Side-chain variants of a minibinder against Dyella YjaB

The starting design was a 67-residue minibinder of three helices, modelled with its first and third helices lying against the putative N-acetyltransferase YjaB from Dyella. All structures and binding effects described here were computed, not measured.

Target sequence: MTLPISIRAASAADEPRITEVWEAAVRATHDFLAEEDIIFFRSFLPHIFGRLNVRVIERDGHVEGFIATNGHHVEALFVNPTLHGQGLGRRLLDQVITEAPSHPAWTTDVNEQNPQAVRFYRRYGFVEMGRSELDGSGRPFPLLHLVLRA

Starting binder sequence: ESPYDKLRRLFEQFAERIRDRRGMTPEEISREFREFVRERMSERDRRRLSYMIAFVIILLRIIEERR

The two are predicted to dock like this:
């Protein structure tokens, strides 16, 4: 039996569930982060909610993923890790790209230490535009700068 | 006060400090926040929290771009 799937704009009522999805996804894909790091990042989510264009994907009435964009830059794309491999991330990305008129270029930054995210964007059609090392204060945080050309 | 709590407080203080400034570039934001933190946190704590400092800089950039 196929469960209903829909994508819609996020509202303030979604913030607790978006946070749950974010945390579950980060814990599953960012094992290099300490517990205190995750708690710190989580505490800042309210500061950016409402400043980004956020879409959620619902499956059977439950939010299971979200995408947050700033113009044509993907700031975050997270899916409940228990539903990995079911195309929810691709559907979210398709949604924001098809909503944009004139088919602009899109960009994102991905930590190289998250190879599943790197593979996802490359399979979608993003190519490497550049690379940066974050401040090297003893913990490298390498970012790939990816682009999906118009 | 833990280093995480201090960094959160420094974010709030820096955001207030620059509230009336317009048109800061991402490079200026990064440079000025790192200096602000360097003056107010030990080198040991800055090394421990390097990922969090980088994240706060990204957040400050987003806030400025959306003003």
């Amino acid at each position: 039996m196929t469960l209903p799937i829909s994508i819609r704009a996020a509202s303030a009522a979604d913030e607790p569930r978006i946070t749950e999805v974010w945390e579950a996804a980060v814990r599953a894909t960012h094992d290099f982060l300490a517990e205190e790091d995750i708690i710190f990042f989580r505490s800042f989510l309210p500061h950016i909610f409402g400043r980004l264009n956020v879409r959620v994907i619902e499956r059977d009435g439950h939010v299971e993923g979200f995408i947050a964009t700033n113009g044509h830059h993907v700031e975050a794309l997270f899916v409940n890790p228990t539903l990995h491999g079911q195309g929810l991330g691709r559907r979210l990305l398709d949604q924001v790209i098809t909503e944009a008129p004139s088919h602009p270029a899109w960009t994102t930054d991905v930590n190289e230490q998250n190879p599943q995210a790197v593979r996802f964007y490359r399979r979608y059609g993003f190519v490497e535009m550049g690379r940066s090392e974050l401040d090297g204060s003893g913990r490298p945080f390498p970012l790939l700068h990816l682009v999906l050309r118009a | 006060e833990s280093p995480y709590d201090k960094l959160r407080r420094l974010f709030e203080q820096f955001a207030e400090r620059i509230r009336d400034r317009r048109g800061m570039t991402p490079e200026e934001i990064s440079r000025e926040f790192r200096e602000f933190v360097r003056e107010r946190m030990s080198e040991r704590d800055r090394r421990r929290l390097s990922y969090m400092i980088a994240f706060v800089i990204i957040l400050l950039r987003i806030i400025e771009e959306r003003r």

Binder residues L7, F11, M52, F55, V56 and L59 covered an aromatic patch formed by F40, F41 and F44 on a target helix. To one side, binder Y51 lay among the target's loops. To the other, the end of the third helix reached target R51, N70 and E75.

The first candidate, V56Y, was predicted to be a large loss for binding. Binder V56 had rested against target F40, whereas the variant could not be placed on the target with confidence. A tyrosine ring was probably too bulky for the space that valine occupied.

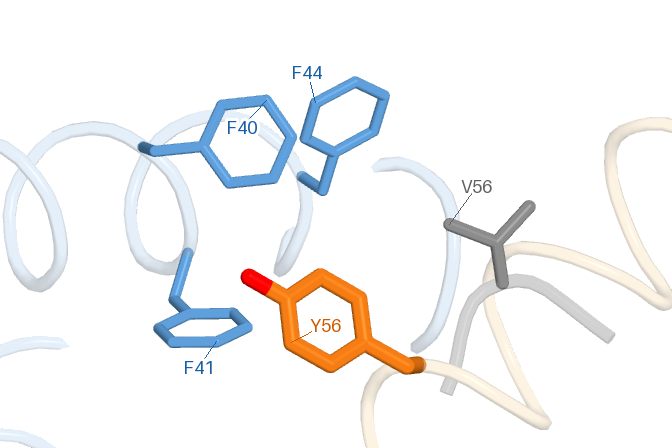
V56Y beside target F40, F41 and F44, with the old side chain in gray, the new one in orange and target residues in blue. Here and below, any dashes link polar atoms that lie close in one sampled model; the text counts only contacts that most of the models share.

With Y51M/E65N, the binder was expected to be on par with the starting design, which remained the current lead. Methionine gave up the tyrosine's hydrogen bond to the backbone of target P140, but kept target L33 and F141 and reached F32. Binder N65 only grazed target N70, to which the glutamate had been hydrogen-bonded. The changes may have been individually neutral or may have offset each other.

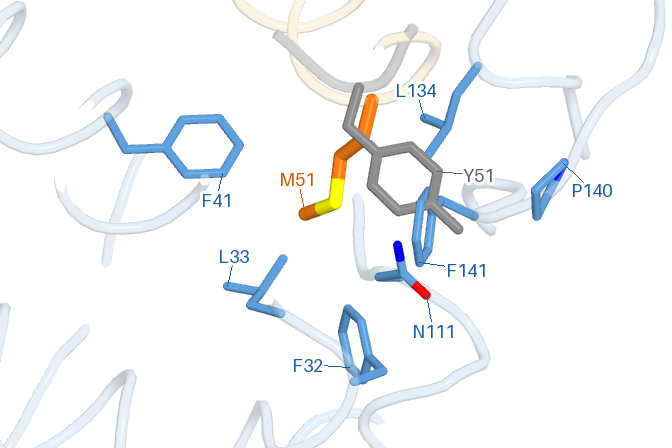
Y51M among target residues including F32, L33, P140 and F141.

As a variant of the current lead, Y4A was modelled as an equally effective binder. The tyrosine had touched target E36 and F40 and hydrogen-bonded to D37, while alanine scarcely reached F40. Either those interactions contributed little, or new ones, such as binder M52 against target E36, made up for them.

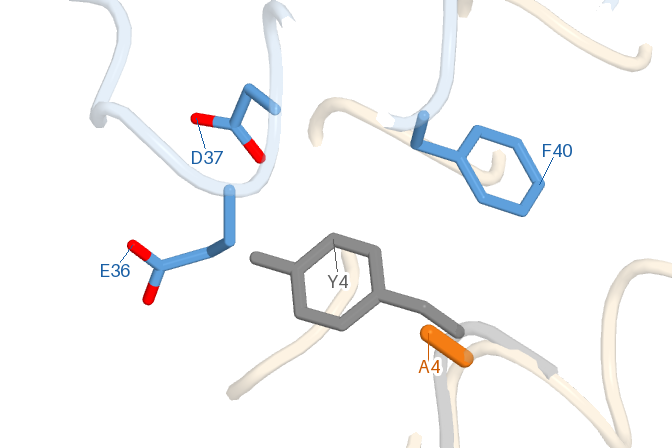
Y4A beside target E36, D37 and F40.

The complex with the A15E/F36Y variant was computed to be about as tight as that of the current lead. Neither binder position made lasting contact with the target before or after the change, which probably explains the result despite small shifts elsewhere. The pair was not kept.

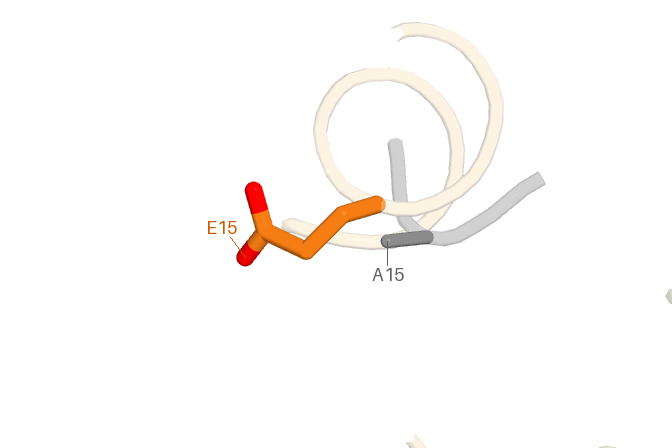
A15E, with no target residue close enough to be drawn.

L7Y/F11M was a large predicted loss. Binder L7 had lain against target F40, and binder F11 against target F44 and H47, but the variant had no reliable bound arrangement. Crowding at position 7, removal of the ring at position 11, or both could have been responsible.

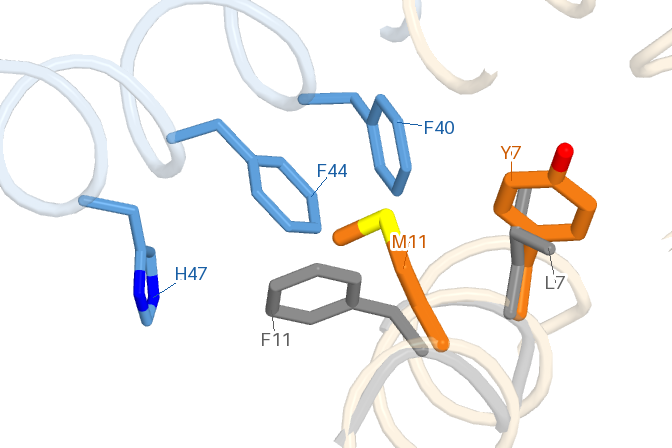
L7Y/F11M laid onto the earlier design's pose, with target F40, F44 and H47.

R66N gave what was predicted to be a better binder, and it became the current lead. The arginine had lain against target R51 and hydrogen-bonded to its backbone. Asparagine stayed against R51 but bonded to target N70, and binder R61 formed a salt bridge with target E75. Removing a positive charge from beside a target arginine plausibly helped, as may the new polar contacts.

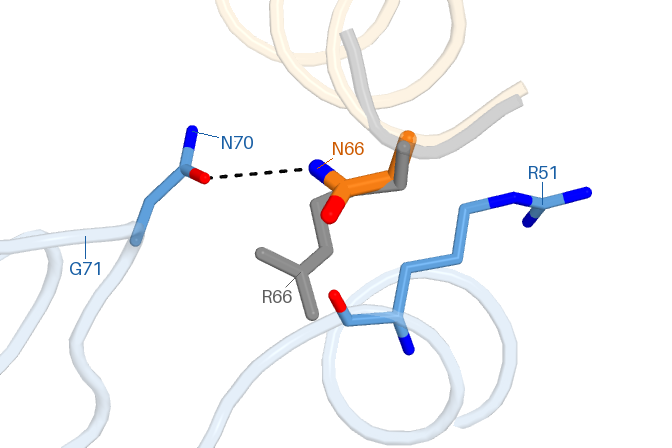
R66N beside target R51, N70 and G71.

As a variant of this new lead, Y51M was computed to be a stronger binder, and it was carried forward. In this background the tyrosine had rested only on target F141, whereas methionine also reached F32 and L33. A flexible nonpolar chain seemed to fit these loops better, even though the salt bridge from binder R61 disappeared. The earlier neutral result with Y51M could have reflected either the accompanying E65N or the different background.

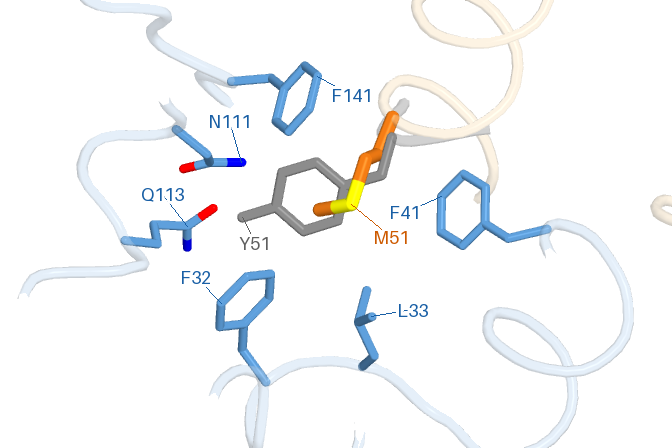
Y51M with nearby target residues including F32, L33, F41 and F141.

The M52Q/L59V variant was predicted to form a tighter complex than the current lead and replaced it. Binder Q52 preserved the methionine's packing against target F40 and F41 and added a hydrogen bond to D37, suggesting that an amide suited this border between aromatic and acidic residues. Binder V59 stayed on target F44 but exchanged H47 for the more hydrophobic I48. The contributions of the two changes could not be separated.

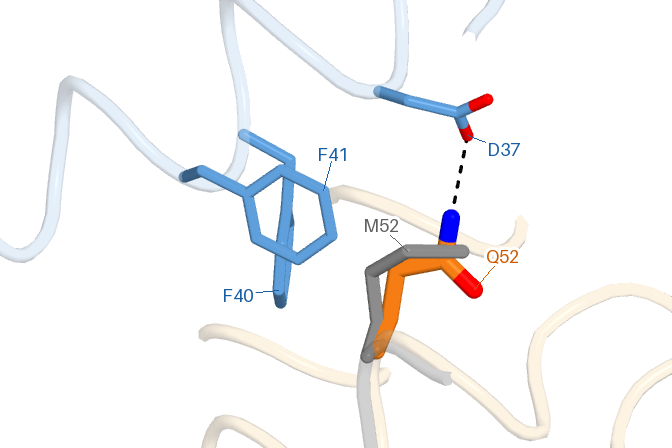
M52Q beside target D37, F40 and F41.

F11L/I63M was a loss for modelled binding and was set aside. Binder L11 retained target F44 but no longer reached H47, and binder V56 lost its contact with F44. Binder M63 met target R51 just as isoleucine had. The contacts pointed to thinner packing around position 11, although neither change was tested alone.

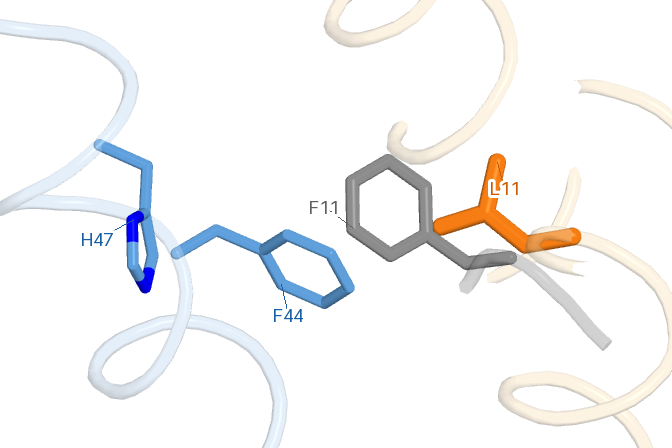
F11L beside target F44 and H47.

With M51P/E65S, the design was expected to be a poorer binder than the current lead. Proline held on to target F141 but left F32 and L33, and neither binder S65 nor N66 now hydrogen-bonded to target N70. Either loss could have mattered, and proline, which lacks a backbone amide hydrogen, may also have disturbed the third helix.

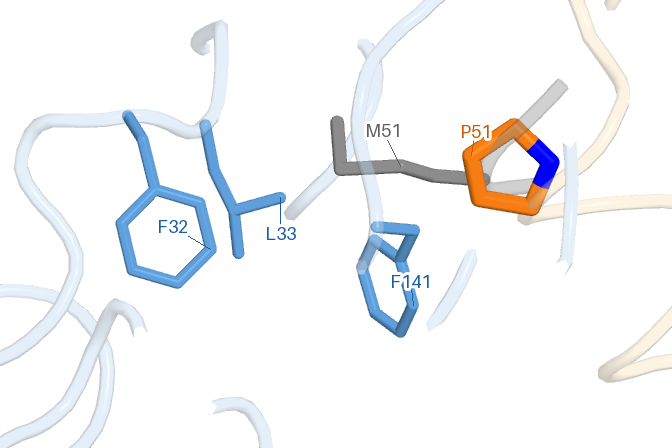
M51P beside target F32, L33 and F141.

Relative to the current lead, M51D/I63Q was predicted to be a weaker binder. Aspartate only brushed target F41 and F141, putting a charge where methionine had made nonpolar contacts. Binder Q63 stayed against target R51 and added a hydrogen bond to the backbone of H47. The lost packing at binder position 51 was thus the likelier cause.

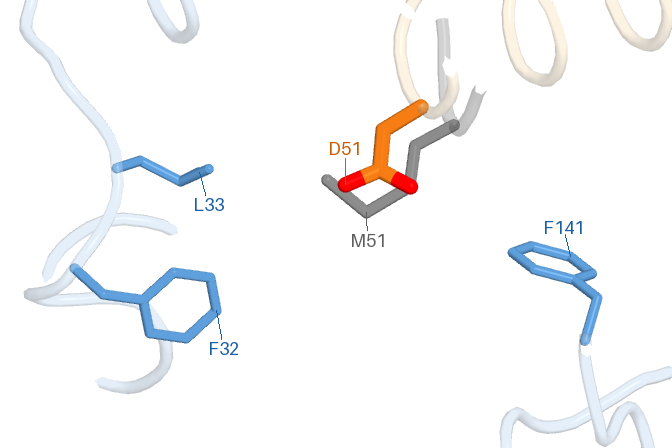
M51D beside target F32, L33 and F141.

The R8Y/M51L variant was computed to bind as tightly as the current lead and was not adopted. Binder Y8 stayed on target F44, left F40, and hydrogen-bonded to H47 in place of S43. Binder L51 kept target F141 and traded F32 and L33 for F41. This suggested that another sizeable aliphatic side chain could stand in for methionine, at least in this pairing.

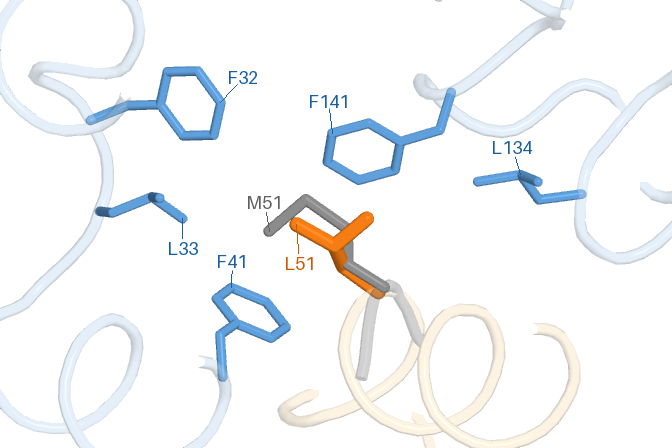
M51L among target F32, L33, F41, L134 and F141.

L7W/V59L was a large loss for predicted binding. Binder L7 had contacted target F40, and binder V59 target F44 and I48, but no dependable placement emerged for the variant. Leucine at position 59 had been accommodated in earlier leads, so suspicion fell on the tryptophan, whose bulk recalled the tyrosine in L7Y/F11M.

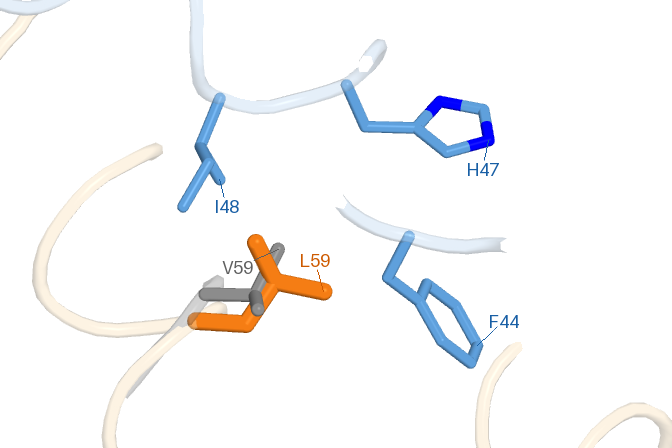
V59L beside target F44, H47 and I48.

R8V/V56K gave what was expected to be a far poorer binder than the current lead. Binder R8 and V56 had both touched target F40 and F44, with R8 also bonding to S43, and the variant's position on the target was uncertain. Burying a long, charged lysine against aromatic rings would be costly, and V56Y had already suggested little room there. The shortening at position 8 may also have contributed.

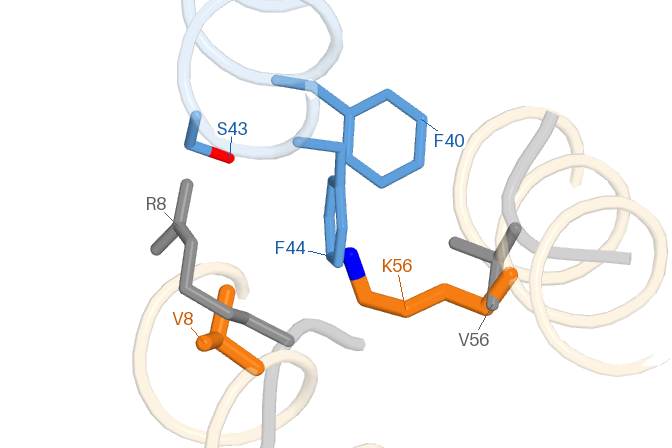
R8V/V56K beside target F40, S43 and F44.

As a variant of the current lead, F11Y/Q52F was modelled as a weaker binder. Binder Y11 kept its packing and added a hydrogen bond to target H47. Binder F52 touched target D37, F40, F41 and G136 but could not make the glutamine's hydrogen bond to D37. Contacts with the target loop from D135 to S137 also rearranged, and the new hydrogen bonds there were apparently not enough to compensate.

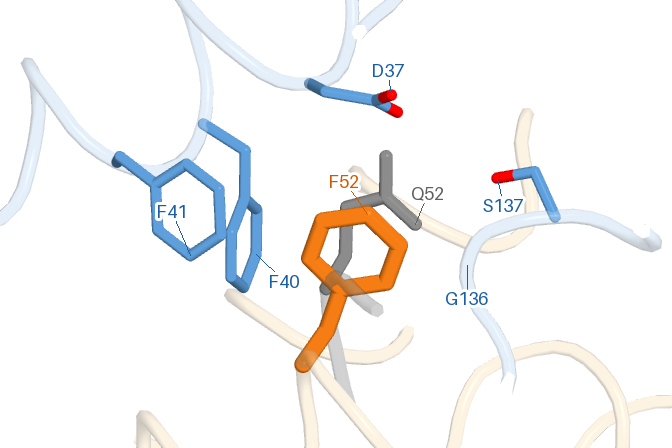
Q52F among target D37, F40, F41, G136 and S137.

The complex with the I63L variant was predicted to be as tight as that of the current lead, which was retained. Leucine lay against target R51 as isoleucine had, in keeping with a conservative exchange. Elsewhere, binder F11 lost touch with target H47 and binder R34 bonded to the backbone of target L134, with no evident net effect.

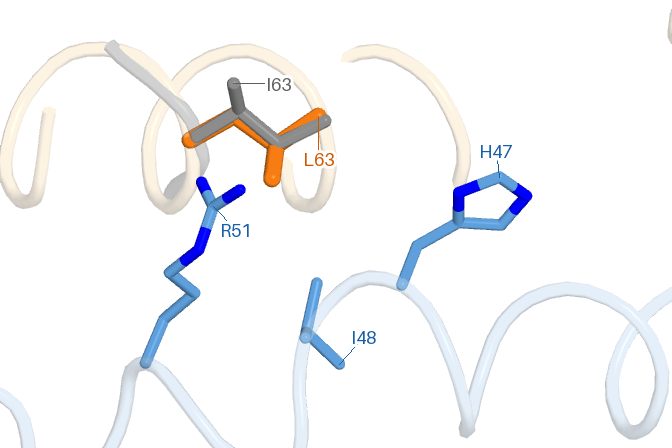
I63L beside target H47, I48 and R51.

F11Y alone was computed to be binding-neutral and was not kept. The ring still met target F44 and H47, and the added hydrogen bond to H47 brought no apparent benefit, perhaps because it merely replaced bonds to water. This implicated Q52F in the loss seen with F11Y/Q52F.

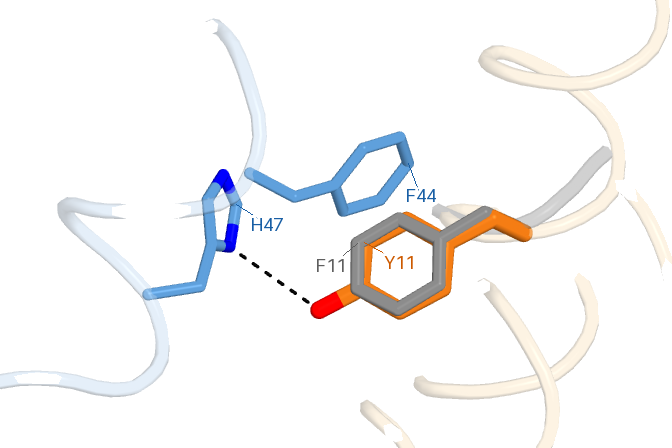
F11Y beside target F44 and H47.

With I58K, the binder was expected to be on par with the current lead, which stayed in place. Isoleucine had hardly reached target E75, whereas lysine formed a salt bridge with it. The attraction may have been offset by the cost of partly dehydrating both charges and ordering a flexible side chain.

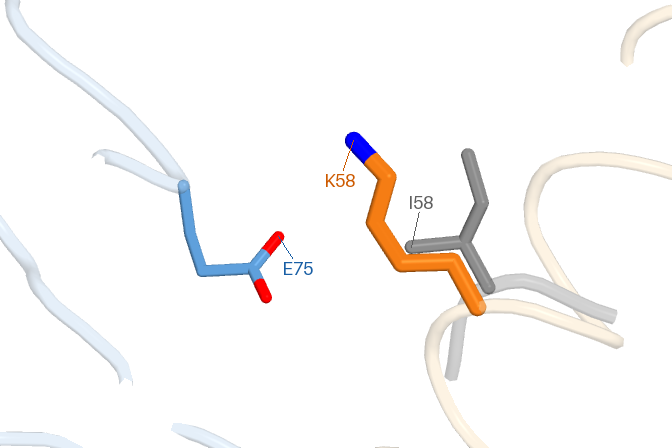
I58K beside target E75.

Compared with the current lead, Y4W was predicted to be an equally effective binder and was not carried forward. Tryptophan preserved the contacts with target E36 and F40 and the hydrogen bond to D37. Together with Y4A, this suggested that binder position 4 was largely indifferent to side-chain size.

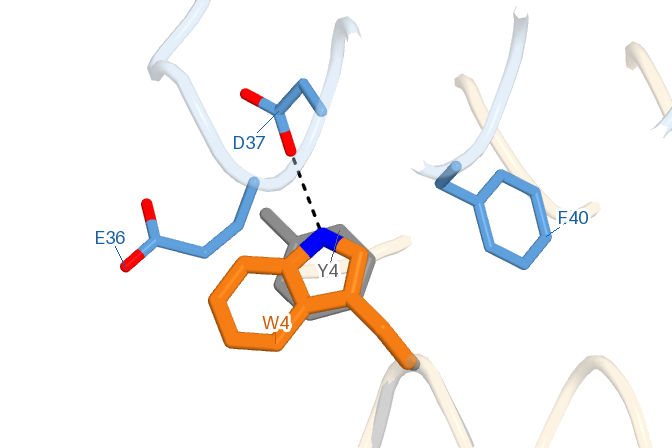
Y4W beside target E36, D37 and F40.

The best design overall carried Y51M/M52Q/L59V/R66N. Its predicted binding ranked far above that of the starting design, and its interface was modelled with confidence.

Final binder sequence: ESPYDKLRRLFEQFAERIRDRRGMTPEEISREFREFVRERMSERDRRRLSMQIAFVIIVLRIIEENR

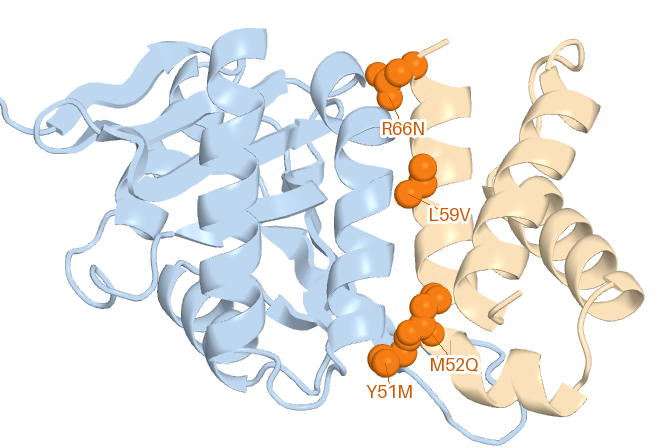
The whole final complex, with the target in pale blue, the binder in pale orange and the side chains that differ from the start as orange spheres.

Taken together, the predictions favored a binder that covered target F40, F41 and F44 with closely fitted nonpolar side chains. This meant leucine at binder position 7, an aromatic ring at 11 and valine at 56, alongside F55, which was never varied. Glutamine at 52, bonding to target D37, was favored jointly with valine at 59, against target F44 and I48. On the flanks, binder position 51 was best served by a sizeable aliphatic residue such as methionine, facing target F32, L33 and F141. Position 66 did better with a neutral amide than with arginine beside target R51 and N70.

The predictions weighed most heavily against candidates with a large aromatic residue at binder position 7 or a bulky or charged one at 56. They also disfavored those with proline or aspartate at 51, phenylalanine at 52 or no ring at 11, although most of this evidence came from paired changes. Binder positions 4 and 58 tolerated the substitutions tried, as did 15 and 36 away from the interface, and 63 accepted leucine. An added hydrogen bond or salt bridge did not by itself ensure tighter predicted binding, which appeared to depend first on a close fit over the target's aromatic patch.